# Designing an antibody Fv against a Ketobacter DUF2789 domain-containing protein

Target sequence: MDSVYYSMCNLFKQLGLPNEPENIDEFIAQHRDLSNGTSIEQAPFWNDSQSQFLKSAIDEDSEWCEAVDQLDARLRY

Starting Fv, with heavy (H:) and light (L:) chains each numbered sequentially: VH: EVQLVESGGGLVQPGGSLRLSCAASGFTFSDYKMSWVRQAPGKGLEWVANIREDGSKKYYLDSLKGRFTISRDNAKNSLYLQMNSLRAEDTAVYYCARLDKYLAFAFDPWGQGTLVTVSS VL: DIQMTQSPSSLSASVGDRVTITCRASQGIYATLAWYQQKPGKAPKLLLYAADDLHSGVPSRFSGSGSGTDFTLTISSLQPEDFATYYCQQGSKRPFTFGQGTKVEIK

Predicted starting complex, target first:
Amino acid sequence: MDSVYYSMCNLFKQLGLPNEPENIDEFIAQHRDLSNGTSIEQAPFWNDSQSQFLKSAIDEDSEWCEAVDQLDARLRY
Amino acid sequence: EVQLVESGGGLVQPGGSLRLSCAASGFTFSDYKMSWVRQAPGKGLEWVANIREDGSKKYYLDSLKGRFTISRDNAKNSLYLQMNSLRAEDTAVYYCARLDKYLAFAFDPWGQGTLVTVSS
Amino acid sequence: DIQMTQSPSSLSASVGDRVTITCRASQGIYATLAWYQQKPGKAPKLLLYAADDLHSGVPSRFSGSGSGTDFTLTISSLQPEDFATYYCQQGSKRPFTFGQGTKVEIK
């Protein structure tokens, strides 16, 4: 079992996004050119609720922060 | 089979202290965040504290901060709750619960609980 | 803090009835909502996680729906073993909070 994919699947569901591994890979491929000067929560493709969730997770060191960090890393390739 | 077994509850006077223990078996304890959740008699559930897998970070219900300390010993597969300066409102059944990242951080499983009664 | 409000607080139903319990969050939590069943003298048992994902070993008569702030637990055909108290719980933001519970009783 790959815990990275389970964490990402749950994060995507929490963000209201299609959350099968294929959906995640497609999302990352579509958005992987995220500028290094843009923090993940400020990316233009989030709606306000998604952005706020991501910001809160980072600011409060939530249980979700590891999954958010993994997503962040993958979006910058 | 996955099990959590709490112990250490009992009758204590206000201002007293108790240390609760939770013995875990049937899973790799060090891979999971753990939690304490309590339930006052006839009341609902209230989250008490969480601890990260390696014990590096601990989080508490604000009203309990400074009085309660969560800790773990991964070599002994054990979770602890040190409760100091106990008050009547701390009377509850205390549950040990595993915070499961594969279940979107739902609590599974729960122990059977240990009763803490704080009264004069 | 995110407050979770369940409705109703109690209900009476017969075996075979369809039972619906609602849970409302005071702010958006998307899908980080769990449902638990608790019988007297017992620990809570996880039924659903992530709003609508059925936990292993839970009968398919239990289902969940909702996202954001409004969530529903449905028991499609109530069985004798389903008379219990049900709690929702949000896991989006600390402090993690539970609804006040819904007691399902025999009519």

All structures and binding changes here are computed predictions, not measurements.

## Design 1

Problem: L:Tyr30 touches target Gln14, Leu15, Gly16, Ser49 and Gln50 and hydrogen-bonds to Asn47. Would L:Tyr30 to Phe be a predicted gain or loss for binding?

Solution: Neither, so the starting Fv remains the baseline. Phe loses the hydrogen bond and rests against target Gln14, Ser49 and Phe53, suggesting the hydroxyl is dispensable.

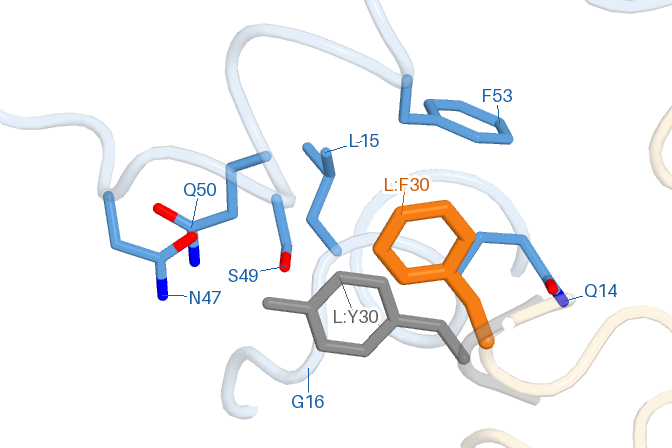
L:Tyr30 to Phe near target Gln14, Ser49 and Phe53, with the old side chain gray, the new orange and target residues blue. Here and below, any dashes link polar atoms that lie close in one sampled model; only those that persist from model to model count as bonds in the text.

## Design 2

Problem: H:Tyr102 lies against target Ser3 and Tyr6. Might H:Tyr102 to Asp make a weaker predicted binder?

Solution: Not weaker, just equivalent; the baseline stays. Asp keeps both contacts, and its backbone hydrogen-bonds to target Asn10. The ring appears unnecessary.

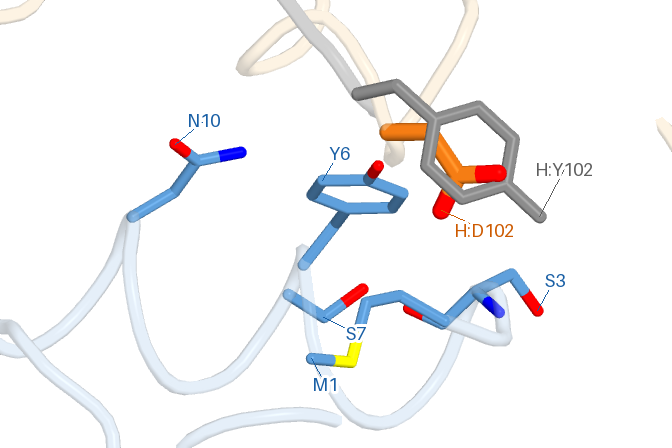
H:Tyr102 to Asp near target Ser3, Tyr6 and Asn10.

## Design 3

Problem: Does H:Tyr102 to Glu, again beside target Ser3 and Tyr6, compromise predicted binding?

Solution: No, it is intact, and the baseline is unchanged. Glu makes the same contacts as Asp, so this position seems tolerant.

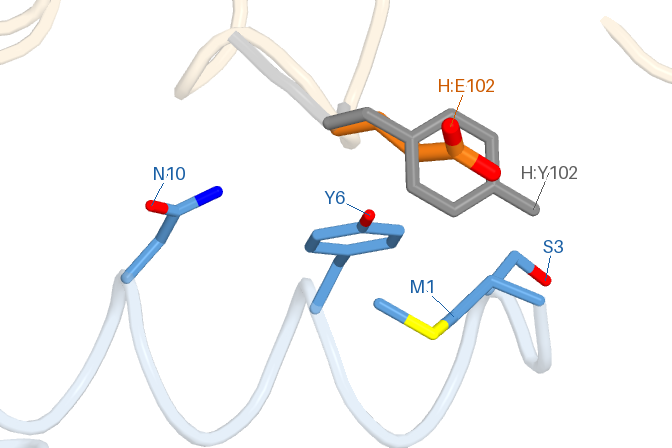
H:Tyr102 to Glu near target Ser3, Tyr6 and Asn10.

## Design 4

Problem: H:Leu99, in CDR-H3, touches target Glu63. What does H:Leu99 to Arg do to modelled binding?

Solution: It strengthens it, and this design becomes the baseline. Arg forms a salt bridge with Glu63, probably suiting the carboxylate better than a hydrocarbon does. Contacts also shift elsewhere, with H:Ala104 reaching target Trp64.

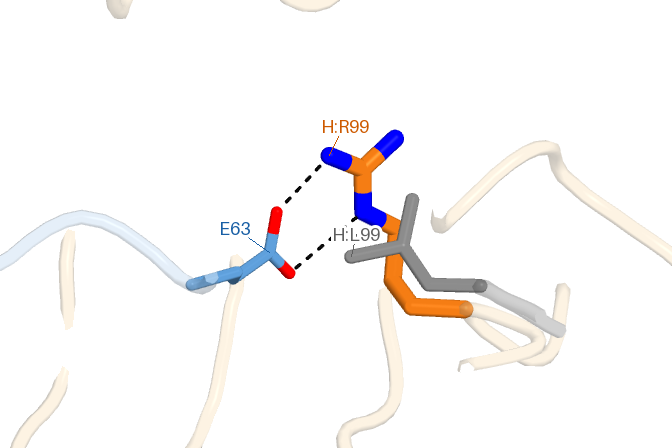
H:Leu99 to Arg near target Glu63.

## Design 5

Problem: H:Lys33, in CDR-H1, rests against target Glu63. Would H:Lys33 to Arg give a stronger or weaker predicted binder?

Solution: Weaker, it seems, so Lys stays. Arg adds salt bridges to target Glu63 and Glu66 and a hydrogen bond to the Glu63 backbone. These contacts do not explain the loss.

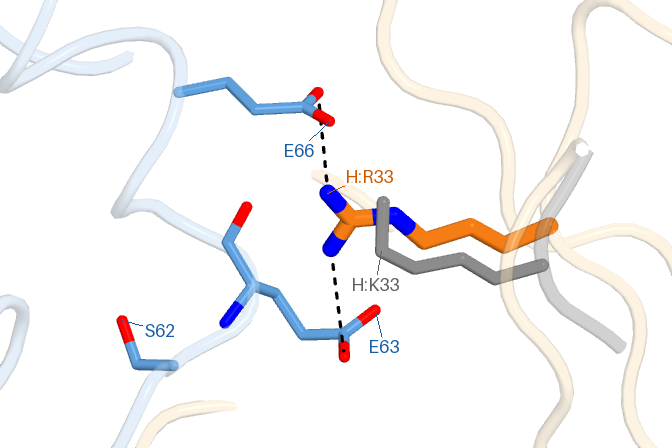
H:Lys33 to Arg near target Glu63 and Glu66.

## Design 6

Problem: H:Arg52, in CDR-H2, forms a salt bridge with target Asp61. Would H:Arg52 to Tyr be a gain or a loss for computed binding?

Solution: A gain, and the baseline adopts it. Tyr hydrogen-bonds to the backbone of target Asp61 and Glu63 and lies against Glu63. This close fit plausibly outweighs the lost charge pair.

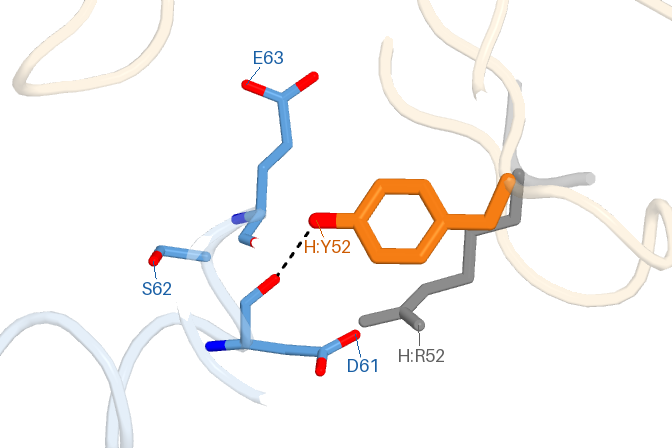
H:Arg52 to Tyr near target Asp61, Ser62 and Glu63.

## Design 7

Problem: With H:Tyr52 in place, H:Lys33 still touches target Glu63. Does H:Lys33 to Arg now make a weaker predicted binder?

Solution: Yes, much weaker, and it is discarded. Arg bridges to Glu63, but H:Tyr52 no longer rests on that residue and H:Phe105 loses target Trp64. The bulkier guanidinium may crowd its neighbours.

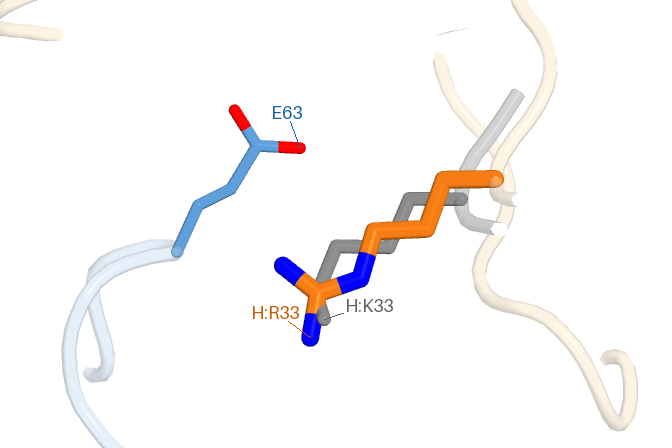
H:Lys33 to Arg near target Glu63.

## Design 8

Problem: L:Thr32, in CDR-L1, touches target Gln14 and hydrogen-bonds to it through its own backbone. Does L:Thr32 to Val compromise modelled binding?

Solution: No, it holds, and the baseline keeps Thr. Val preserves both interactions, suggesting that compact shape matters more than the hydroxyl.

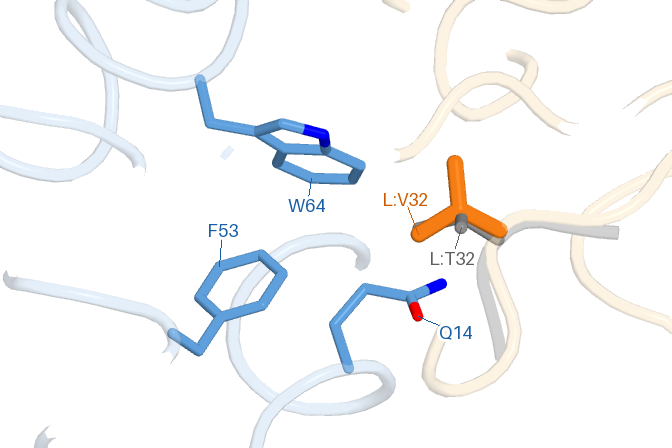
L:Thr32 to Val near target Gln14, Phe53 and Trp64.

## Design 9

Problem: H:Arg99 pairs with target Glu63. What does H:Arg99 to Val do to predicted binding?

Solution: It weakens it greatly, so Arg stays. The complex cannot be modelled reliably, leaving the contacts unknown. Short, neutral Val cannot form the salt bridge, which is probably part of the cost.

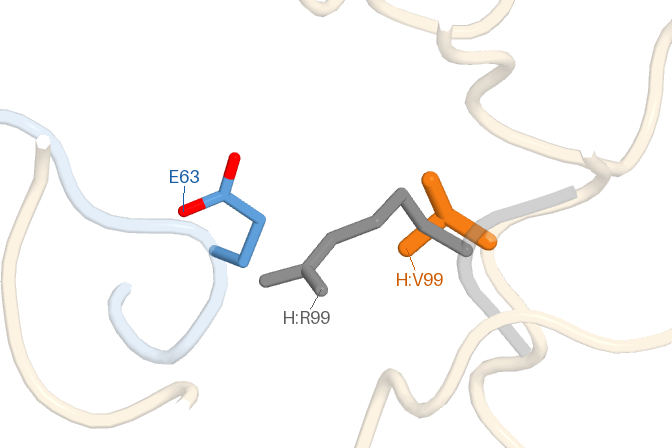
H:Arg99 to Val near target Glu63.

## Design 10

Problem: H:Phe105, in CDR-H3, lies against target Glu63 and Trp64. Would H:Phe105 to Ile give a stronger or weaker predicted binder?

Solution: Far weaker, it seems, and Phe is retained. Ile touches both residues, but H:Leu103 moves into contact and H:Tyr52 loses its hydrogen bond to target Asp61. The flat ring may hold the surrounding loops in position.

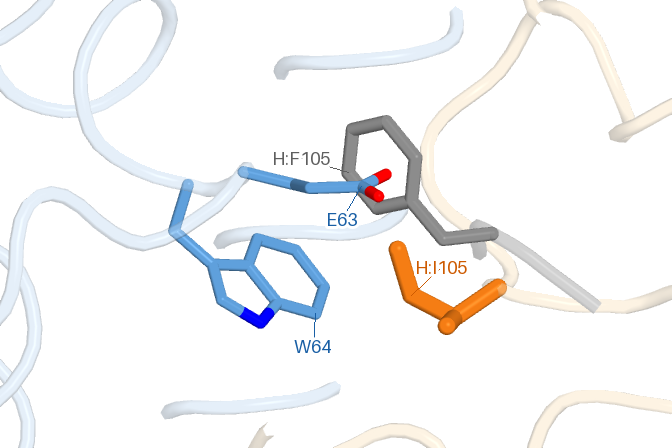
H:Phe105 to Ile near target Glu63 and Trp64.

## Design 11

Problem: L:Asp52, in CDR-L2, forms a salt bridge with target Lys13. Would L:Asp52 to Trp be a predicted gain or loss for binding?

Solution: A large loss; the baseline stands. Trp leans against Lys13, but its bulk apparently cannot substitute for the complementary charge.

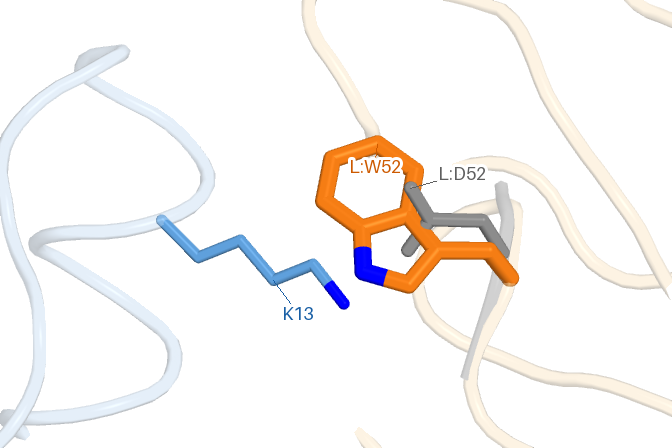
L:Asp52 to Trp near target Lys13.

## Design 12

Problem: H:Asn50, in CDR-H2, hydrogen-bonds to target Glu63. Might H:Asn50 to Asp make a weaker binder in the model?

Solution: Yes, far weaker, so Asn stays. No trustworthy bound structure emerges. Replacing a hydrogen-bond donor with a negative charge probably repels Glu63.

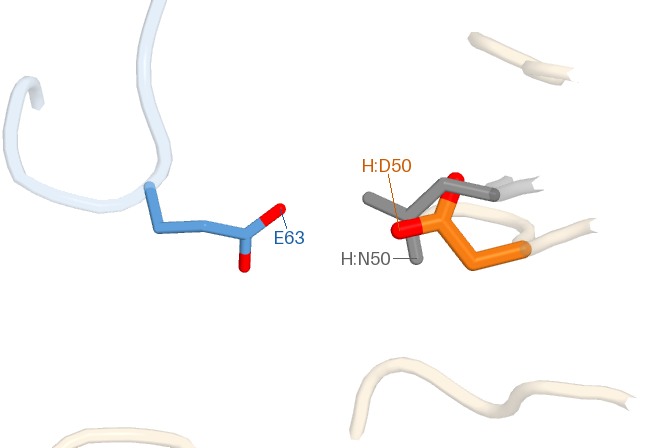
H:Asn50 to Asp near target Glu63.

## Design 13

Problem: H:Tyr52 rests on target Glu63 and hydrogen-bonds to the backbone there and at Asp61. Does H:Tyr52 to Glu compromise predicted binding?

Solution: Yes, it does, and Tyr remains. Glu makes no lasting target contact, likely because it lacks a donor and faces an acidic loop.

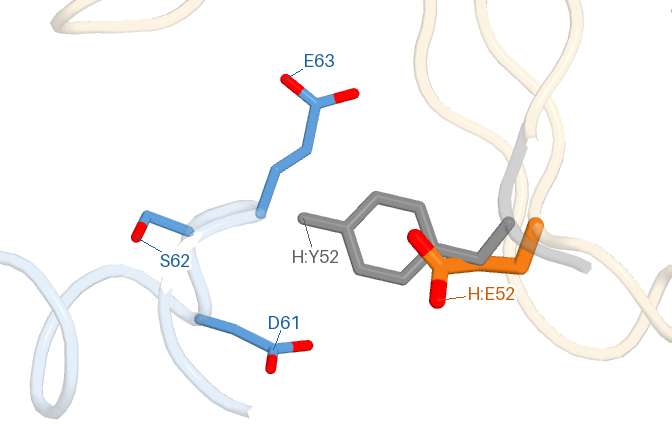
H:Tyr52 to Glu near target Asp61, Ser62 and Glu63.

## Design 14

Problem: L:Ser92, in CDR-L3, has no consistent contact with the target. What does L:Ser92 to Phe do to computed binding?

Solution: It strengthens it, giving a new baseline. Phe meets target Phe53, plausibly burying hydrophobic surface that Ser cannot reach. L:Tyr30 also engages target Ser49, and L:Lys93 pairs with target Glu60.

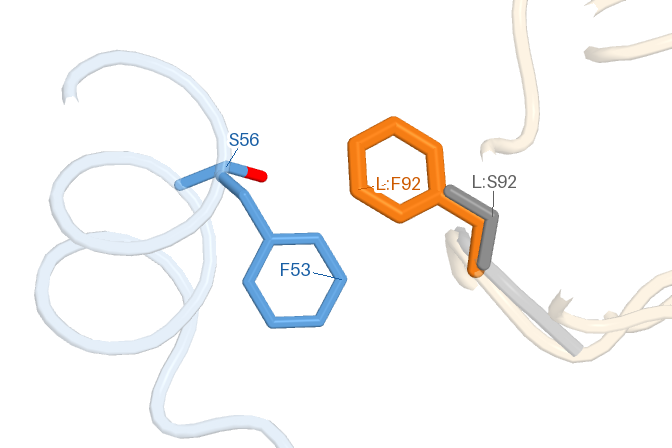
L:Ser92 to Phe near target Phe53 and Ser56.

## Design 15

Problem: H:Arg99 still bridges to target Glu63. Would H:Arg99 to Asn give a stronger or weaker predicted binder?

Solution: Weaker, it seems, so Arg is kept. Asn has no stable target contact, and H:Tyr52 no longer lies against Glu63. Polarity without reach or charge appears insufficient.

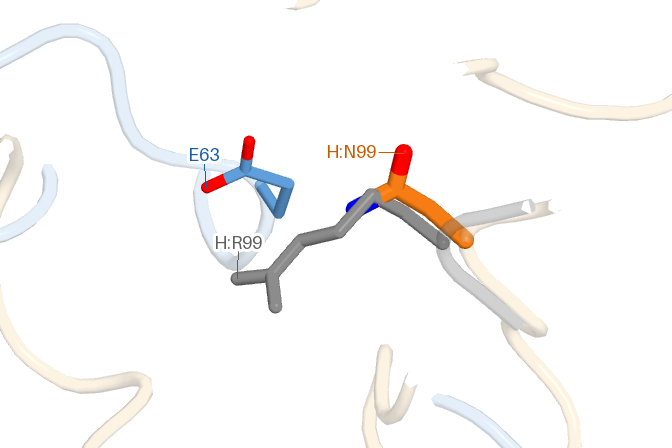
H:Arg99 to Asn near target Glu63.

## Design 16

Problem: L:Thr32 sits against target Gln14, hydrogen-bonding through its own backbone. Would L:Thr32 to Tyr be a gain or a loss for predicted binding?

Solution: A large loss, so Thr stays. Tyr keeps both interactions and adds contact and a hydrogen bond with target Trp64. That does not explain the drop, though Val's acceptability suggests the ring is too large.

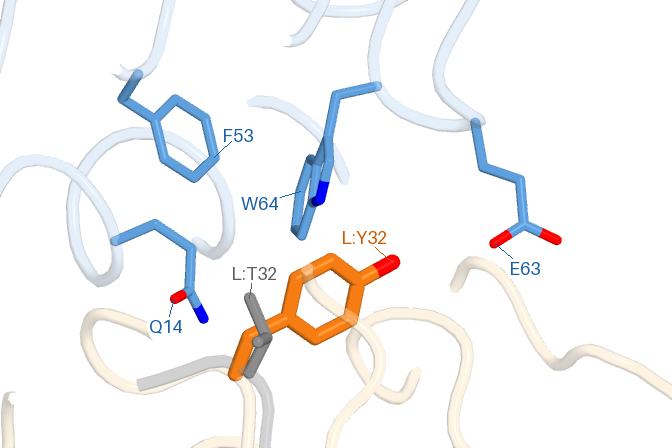
L:Thr32 to Tyr near target Gln14, Phe53, Glu63 and Trp64.

## What this target wants

The best is Design 14, which carries H:Leu99 to Arg, H:Arg52 to Tyr and L:Ser92 to Phe. It is predicted to bind far better than the starting Fv, with moderate confidence in the modelled interface.

Final sequence: VH: EVQLVESGGGLVQPGGSLRLSCAASGFTFSDYKMSWVRQAPGKGLEWVANIYEDGSKKYYLDSLKGRFTISRDNAKNSLYLQMNSLRAEDTAVYYCARRDKYLAFAFDPWGQGTLVTVSS VL: DIQMTQSPSSLSASVGDRVTITCRASQGIYATLAWYQQKPGKAPKLLLYAADDLHSGVPSRFSGSGSGTDFTLTISSLQPEDFATYYCQQGFKRPFTFGQGTKVEIK

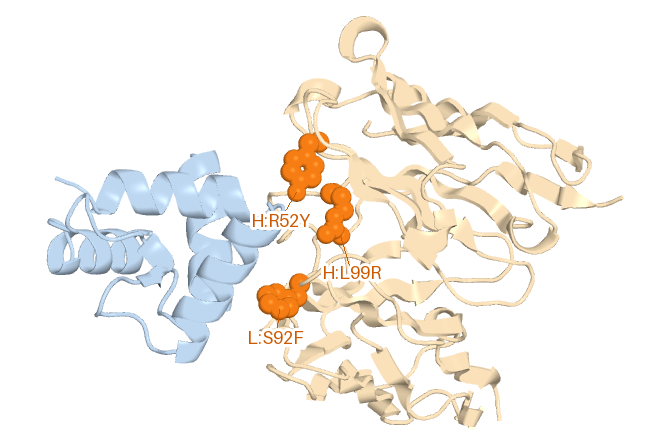
The whole final complex, with the target pale blue, the binder pale orange and the mutated side chains as orange spheres.

The predictions favor a close fit around the target's acidic loop, Asp61 to Glu63: a long cation at H:99, a neutral hydrogen-bond donor at H:50, Tyr at H:52 and Lys at H:33. On the target's helices, they favor aromatic rings at H:105 against Trp64 and L:92 against Phe53, an acid at L:52 facing Lys13, and a compact residue at L:32 beside Gln14. H:102 tolerates either acid, and L:30 accepts Phe.

They disfavor acids at H:50 and H:52, short neutral residues at H:99, Ile at H:105 and large rings at L:32 and L:52. Arg at H:33 is also best avoided: even on this acidic patch, an extra salt bridge does not guarantee stronger predicted binding.